Side-chain changes in a nanobody designed against an NlpC/P60 domain-containing protein

The target is an NlpC/P60 domain-containing protein, used here with the sequence: MDHYYVVPARMRHDGDRNPPPGALLYWRIPGQRAGHVSIYLGDGLIASNDILAKGRIDIVPADLIEKKWGARYVGWTVPYFPHAVR

The starting nanobody, numbered sequentially along its chain, is: QVQLVESGGGVVQPGRSLRLSCAASGSTSSISVMGWYRQAPGKQRELVASIFLRNGTTNYADSVKGRFTISRDNSKNTMYLQMNSLKPEDTAVYYCYADAEVIDSDGYSEFYDYWGQGTQVTVSS

Predicted structure:
């Protein structure tokens, strides 16, 4: 579930490629309603589900999402839970 | 709904410049990102450049960094791609795209992406 734009604008870092470790990174896949979210671990690495095998979380380079799925980067936020921030 | 119309494509010699335009119409207030994809013969469509409308941040494919510049004219809902120092490998159909987001009453978003018809850019000696 891709919820980047439901995060308050002050918490969104549109297009910025210098997130802190622990941030959520967001991508959109052309032609798909849903996007992809991963946790940034620092040093160019993310923890991502379904990237190397369906149903598995793997640590991969952050740019692999774009290269493998053709996704385009949207931005990053600190972790955000809608009912906690409403 | 959003409609996108590209213009500015053509045939040019290597080293020359072109400027592509993309005019957006319709429900344009919902657009969050605009940009350009391109597709060369026998290749997959690739992202060239994007501009985030809220903060003006831009992103570029490595192959065009330093040569292409994306910009936007807020008063006309028009986006531009200035393409300098063109090379034969830049030959492709260039598509304008826009991402639009509608946030419902529960705070969940729905994404829409819109595409132009494409404009041919040919760089040949």
């Amino acid at each position: 579930m891709d919820h980047y734009y439901v995060v308050p604008a002050r918490m969104r870092h549109d297009g910025d490629r210098n997130p802190p470790p622990g941030a959520l990174l967001y991508w959109r896949i052309p032609g798909q309603r849903a996007g992809h979210v991963s946790i940034y671990l620092g040093d160019g690495l993310i923890a991502s589900n379904d990237i190397l095998a369906k149903g598995r979380i793997d640590i991969v380079p952050a740019d692999l999402i774009e290269k493998k799925w053709g996704a385009r980067y949207v931005g990053w936020t600190v972790p955000y839970f809608p009912h906690a921030v409403r | 709904q959003v409609q996108l119309v590209e213009s500015g494509g053509g045939v040019v010699q290597p080293g020359r410049s072109l400027r592509l335009s993309c005019a957006a119409s319709g429900s344009t207030s919902s657009i969050s990102v605009m940009g350009w994809y391109r597709q060369a013969p026998g290749k997959q469509r690739e992202l060239v450049a994007s501009i985030f409308l809220r903060n003006g941040t831009t992103n570029y494919a490595d192959s065009v960094k330093g040569r292409f510049t994306i910009s936007r004219d807020n008063s006309k809902n028009t986006m531009y791609l200035q393409m300098n120092s063109l090379k034969p490998e830049d030959t492709a159909v260039y598509y304008c795209y826009a991402d639009a987001e509608v946030i419902d009453s529960d705070g969940y978003s729905e994404f829409y992406d819109y595409w132009g018809q494409g404009t041919q850019v040919t760089v040949s000696s």

All structures and binding outcomes below are computer predictions, not laboratory measurements.

The first mutant carries F52N in the nanobody's CDR2 and is predicted to bind worse than its parent, the starting design. F52 lies against target D14, G15 and V74, where a flat ring can cover both exposed backbone and a nonpolar side chain. The smaller, polar asparagine probably cannot supply that cover, although the mutant's placement is too uncertain for its contacts to be read.

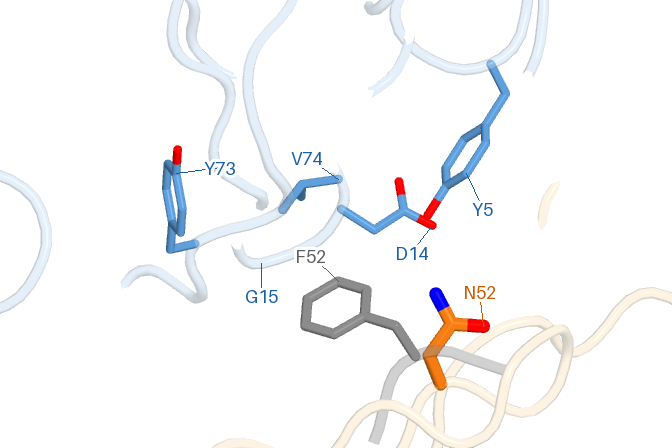
F52N is shown near target D14, G15 and V74, with the old side chain in gray, the new one in orange and target residues in blue. These views use one predicted model apiece and draw its polar contacts as dashes; the text goes by what most predictions agree on, which may be fewer bonds.

With F52K at the same position, predicted affinity falls sharply. Lysine might seem a natural partner for target D14, but it replaces a rigid ring with a flexible chain whose charge is costly to bury. No reliable binding geometry emerges, so this explanation is tentative.

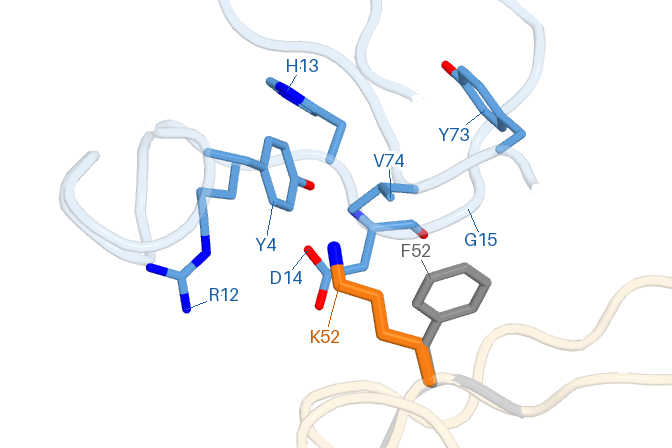
The F52K mutant is laid onto the parent's pose, near target D14, G15 and V74.

Combining N59D in CDR2 with D99T in CDR3 leaves predicted affinity about the same. At nanobody position 59, a hydrogen bond to target R17 becomes a salt bridge. At position 99, salt bridges to target R28 and R72 give way to a hydrogen bond with R72. Nanobody Y37 also loses its bond to target R72, and nanobody Y108 its contact with target M1. A gain at one site may offset a loss at the other, but the two cannot be separated, and neither change is kept.

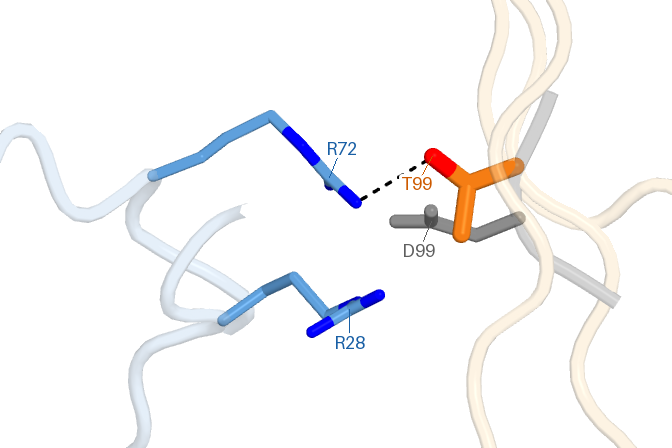
D99T is shown with target R28 and R72.

The CDR3 mutant Y108S is predicted to bind better. The tyrosine rests against M1 and H3 at the target's N-terminus, whereas the serine makes no lasting contact, and nanobody R54 loses a hydrogen bond to the backbone of target A9. These losses do not explain the gain, though a small residue may let the loop settle more easily. This mutant becomes the parent.

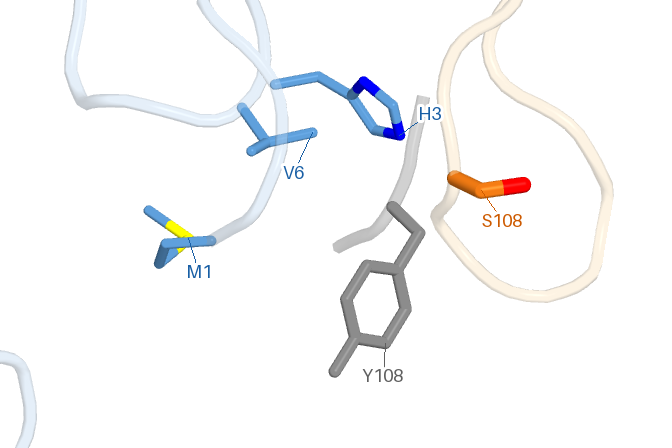
Y108S is shown with target M1, H3 and V6.

Predicted affinity holds roughly steady when E110D and Y112E are made together in CDR3. In the parent, E110 lies against target R33 and Y112 only grazes target R28 and R33. Both new residues form salt bridges with R33, as does nanobody D104, and D110 also hydrogen-bonds to target H3. Meanwhile, nanobody D113 loses its salt bridge to target R72. Crowding acids around one arginine may bring diminishing returns, and the parent is retained.

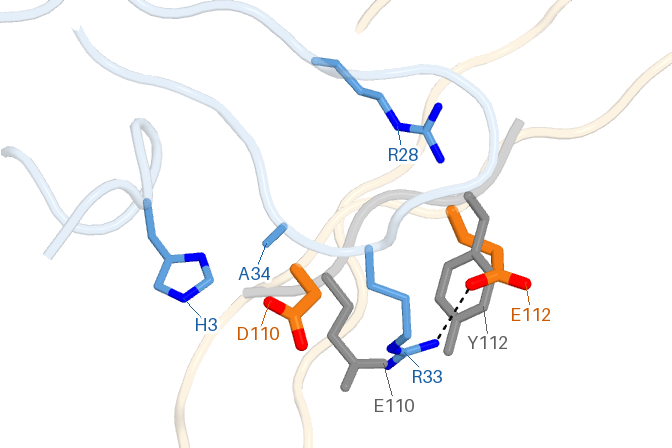
E110D and Y112E are shown with target H3, R28 and R33.

F111V, also in CDR3, raises predicted affinity. The valine preserves the phenylalanine's contacts with target Y5 and R28, adds one with target D2, and forms a hydrogen bond from its own backbone to R28. The nanobody framework adjusts as well: Y37 trades close packing against target R72 for contact with P30 and a bond to the G70 backbone, while L47 comes to rest against R72. Nanobody T57 loses its bond to the backbone of target D14. The compact side chain plausibly lets CDR3 sit closer, and it is carried forward alongside Y108S.

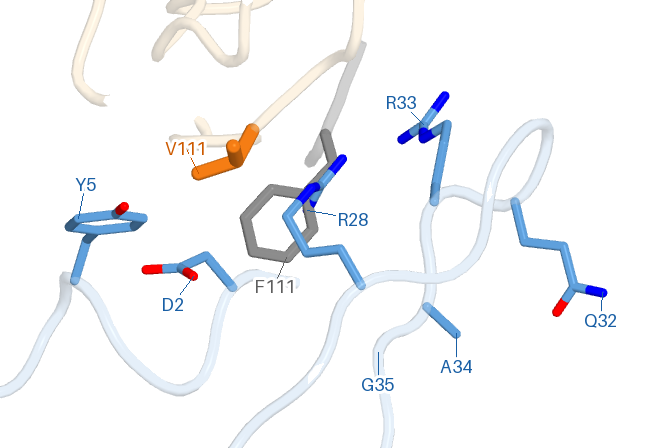
F111V is shown with target D2, Y5 and R28.

The CDR2 double mutant F52N and N59Q is predicted to bind much worse. N52 hydrogen-bonds to target D14 but gives up the ring's contact with G15 and V74. Q59 still bonds to target R17, but its backbone partner on the target shifts from G15 to Y73. Elsewhere, nanobody Y97 replaces Y37 in bonding to target R72, nanobody E101 pairs with target R12, and nanobody S32 separates from target Y5. Since F52N was unfavorable alone, it probably contributes, while the share due to N59Q is unknown.

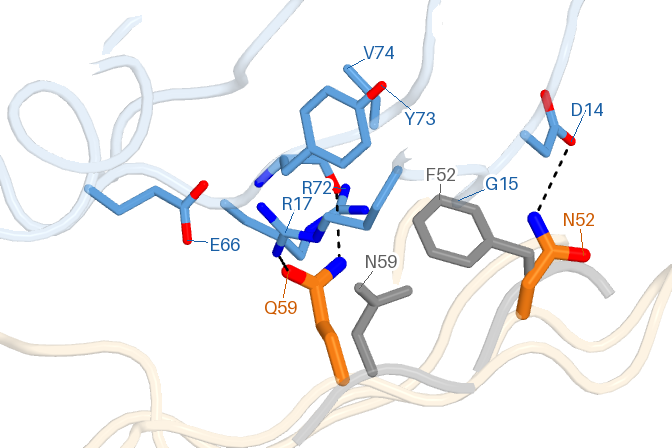
N59Q and F52N are shown with target D14, G15, R17, Y73 and V74.

F52L also brings a large fall in predicted affinity. Leucine retains nonpolar character, but it is branched and lacks the flat face that phenylalanine presents to target D14, G15 and V74. The mutant cannot be placed with confidence, yet the result suggests that hydrophobicity alone is insufficient here.

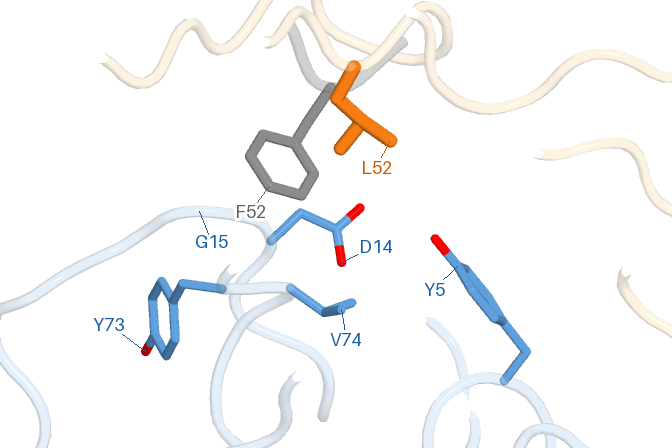
F52L is shown near target D14, G15 and V74.

When V33I in CDR1 accompanies T57N in CDR2, predicted affinity rises. Nanobody V33 only brushes target Y5, whereas the slightly longer isoleucine reaches target V74, extending the nonpolar contact made by F52. At position 57, threonine's contact with target G15 is replaced by a hydrogen bond from asparagine to the D14 backbone. Nanobody Y37 loses a bond to target R72. Either change could account for the improvement, and both enter the new parent.

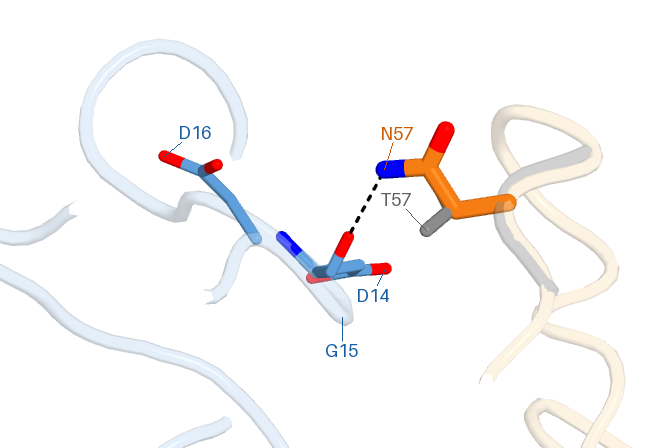
T57N is shown with target D14, G15 and D16.

A mutant with R54W in CDR2 and E101D in CDR3 is predicted to bind far worse. Despite lying near the like charge of target R12, nanobody R54 bonds to that residue's backbone, touches target A9 and forms a salt bridge with target D14. Tryptophan exchanges all of this for contact with target Y5. D101 also settles against Y5, which E101 scarcely reached, and pairs with target R28. Other contacts shift too: nanobody I103 meets Y5, while V111 leaves it and S32 loses its hydrogen bond there. Removal of the arginine's polar network is a plausible cause, although the pairing prevents a firm assignment.

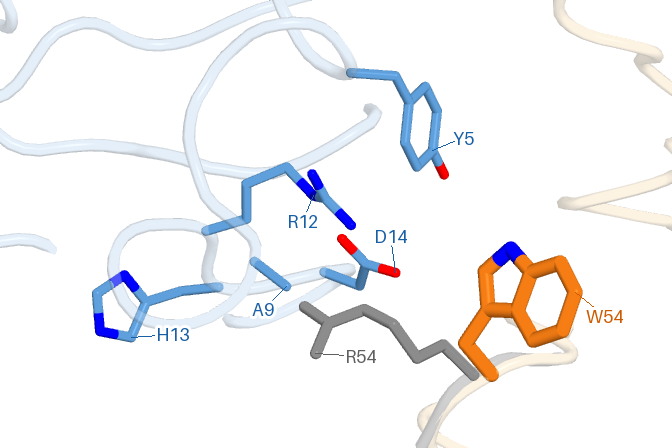
R54W is shown with target Y5, A9, R12 and D14.

Enlarging the CDR2 ring with F52W lowers predicted affinity. Tryptophan keeps the contacts with target D14, G15 and V74, adds Y73 and bonds to the V74 backbone. However, nanobody N59 loses its hydrogen bonds to target R17 and the G15 backbone. The bigger ring appears to gain contacts at its neighbor's expense. Together with the asparagine, lysine and leucine mutants, this suggests a site suited to both the shape and the size of phenylalanine.

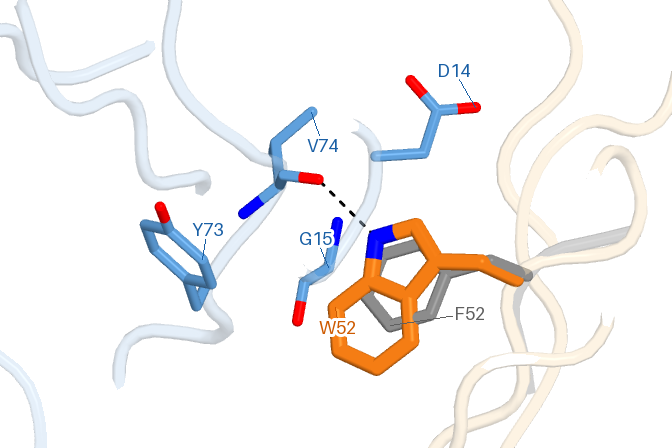
F52W is shown with target D14, G15, Y73 and V74.

The N59S mutant is predicted to bind worse than the parent. The asparagine in CDR2 bonds to both the target G15 backbone and R17, and also lies against R17. Serine keeps only the hydrogen bond to R17, probably because its short side chain cannot span the two partners as an amide does.

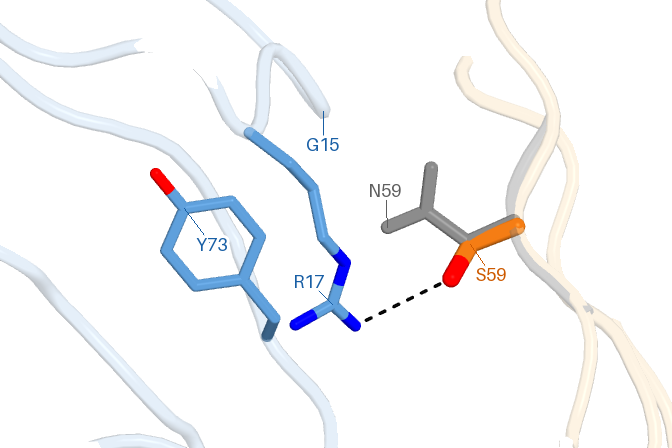
N59S is shown with target G15, R17 and Y73.

Predicted affinity falls with N57K, nearby in CDR2. Lysine lies along target G15 and D16 but forms no salt bridge with the aspartate. The asparagine's bond to the target D14 backbone disappears, as does the bond from nanobody N59 to the G15 backbone. This target loop seems better served by a short, neutral partner than by a long, charged one.

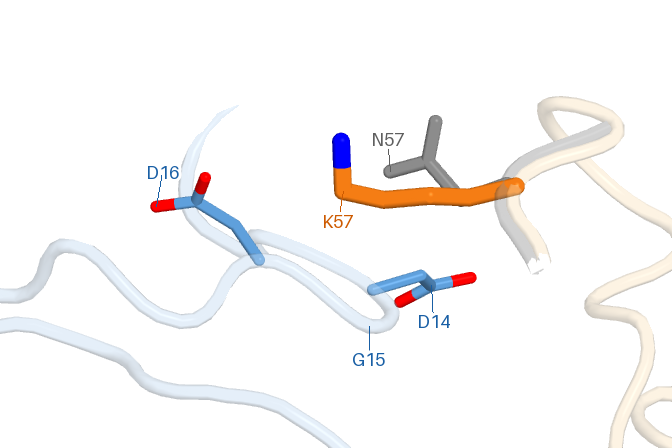
N57K is shown with target D14, G15 and D16.

D99M in CDR3 causes a steep drop in predicted affinity. The aspartate's salt bridge to target R72 is lost, and methionine lies against target Y5 and R28 instead. Nanobody S32 and I33 lose their hold on target Y5 and V74, respectively, while nanobody Y97 gains contacts with target R28 and P30, and N57 with target G15. Threonine was tolerated here alongside N59D and still bonded to R72, so the problem may be added bulk and the absence of a polar partner for R72, more than lost charge alone.

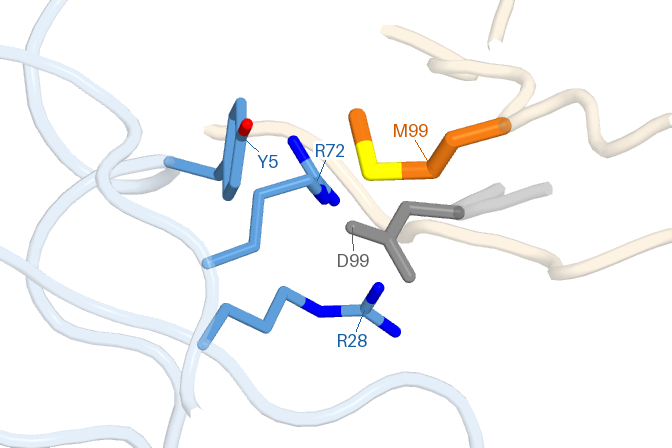
D99M is shown with target Y5, R28 and R72.

With N59T, the nanobody is predicted to bind much worse. Threonine makes only glancing contact with target G15 and R17, leaving neither of the asparagine's hydrogen bonds, and nanobody E110 loses its bond to the backbone of target M1. Branching close to the backbone may hold the hydroxyl in an unhelpful orientation, which would explain why serine, still able to bond to R17, costs less.

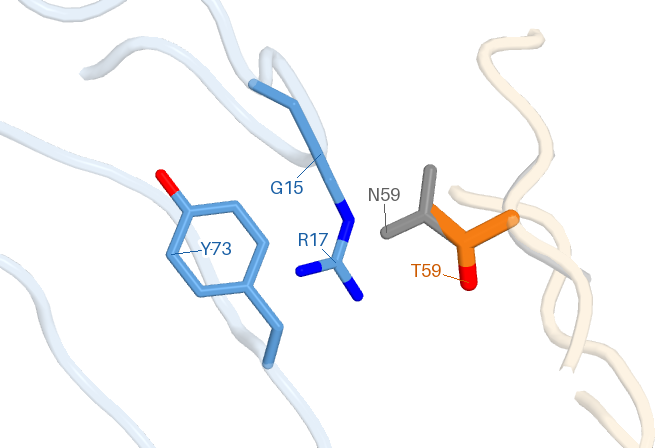
N59T is shown with target G15, R17 and Y73.

Y112L in CDR3 makes little difference to predicted affinity. The tyrosine leans against target R33, whereas leucine has no consistent target partner. As with the earlier glutamate at this position, the result suggests that the ring contributes little. The parent is retained.

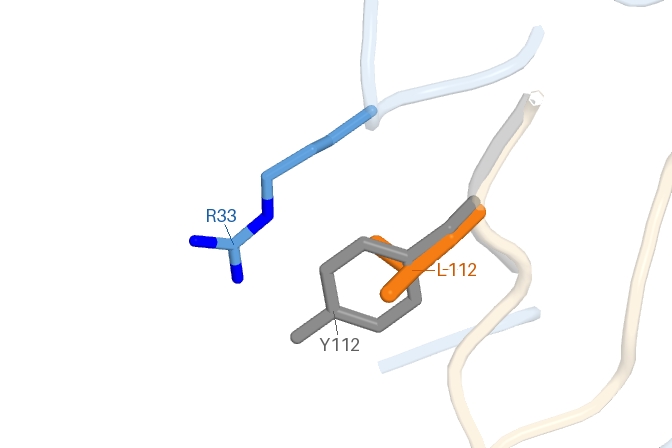
Y112L is shown with target R33.

The best design overall therefore carries V33I, T57N, Y108S and F111V. It has a confidently modelled interface and is predicted to bind far better than the starting nanobody. Its sequence is: QVQLVESGGGVVQPGRSLRLSCAASGSTSSISIMGWYRQAPGKQRELVASIFLRNGNTNYADSVKGRFTISRDNSKNTMYLQMNSLKPEDTAVYYCYADAEVIDSDGSSEVYDYWGQGTQVTVSS

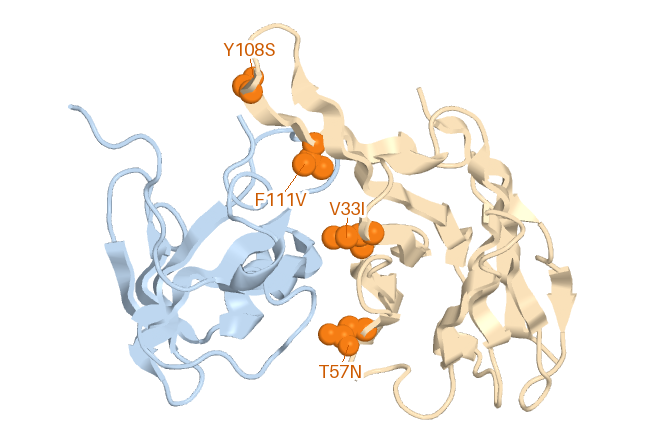
The final complex is shown with the target in pale blue, the nanobody in pale orange and the side chains that differ from the start as orange spheres.

Against this target, the predictions favor a closely fitted CDR2. Nanobody position 52 prefers phenylalanine over target D14, G15 and V74, with I33 in CDR1 also reaching V74. Asparagines at nanobody positions 55, 57 and 59 supply hydrogen bonds to the backbone of target D14 and G15 and to R17, and nanobody R54 pairs with target D14. The support is clearest for F52 and N59; I33 and R54 were varied only alongside other changes, and N55 not at all.

In CDR3, the predictions favor a short polar or acidic residue at position 99 facing target R72, a compact valine at 111 against target D2, Y5 and R28, and a small serine at 108, while position 112 is permissive. Nanobody Y37, L47, Y97 and D113 also surround target R72, and nanobody S32 bonds to target Y5. The changes to avoid are a larger or non-aromatic residue at nanobody position 52, lysine at 57, serine or threonine at 59, methionine at 99 and probably the loss of arginine at 54. Additional acids around target R33 bring no predicted benefit.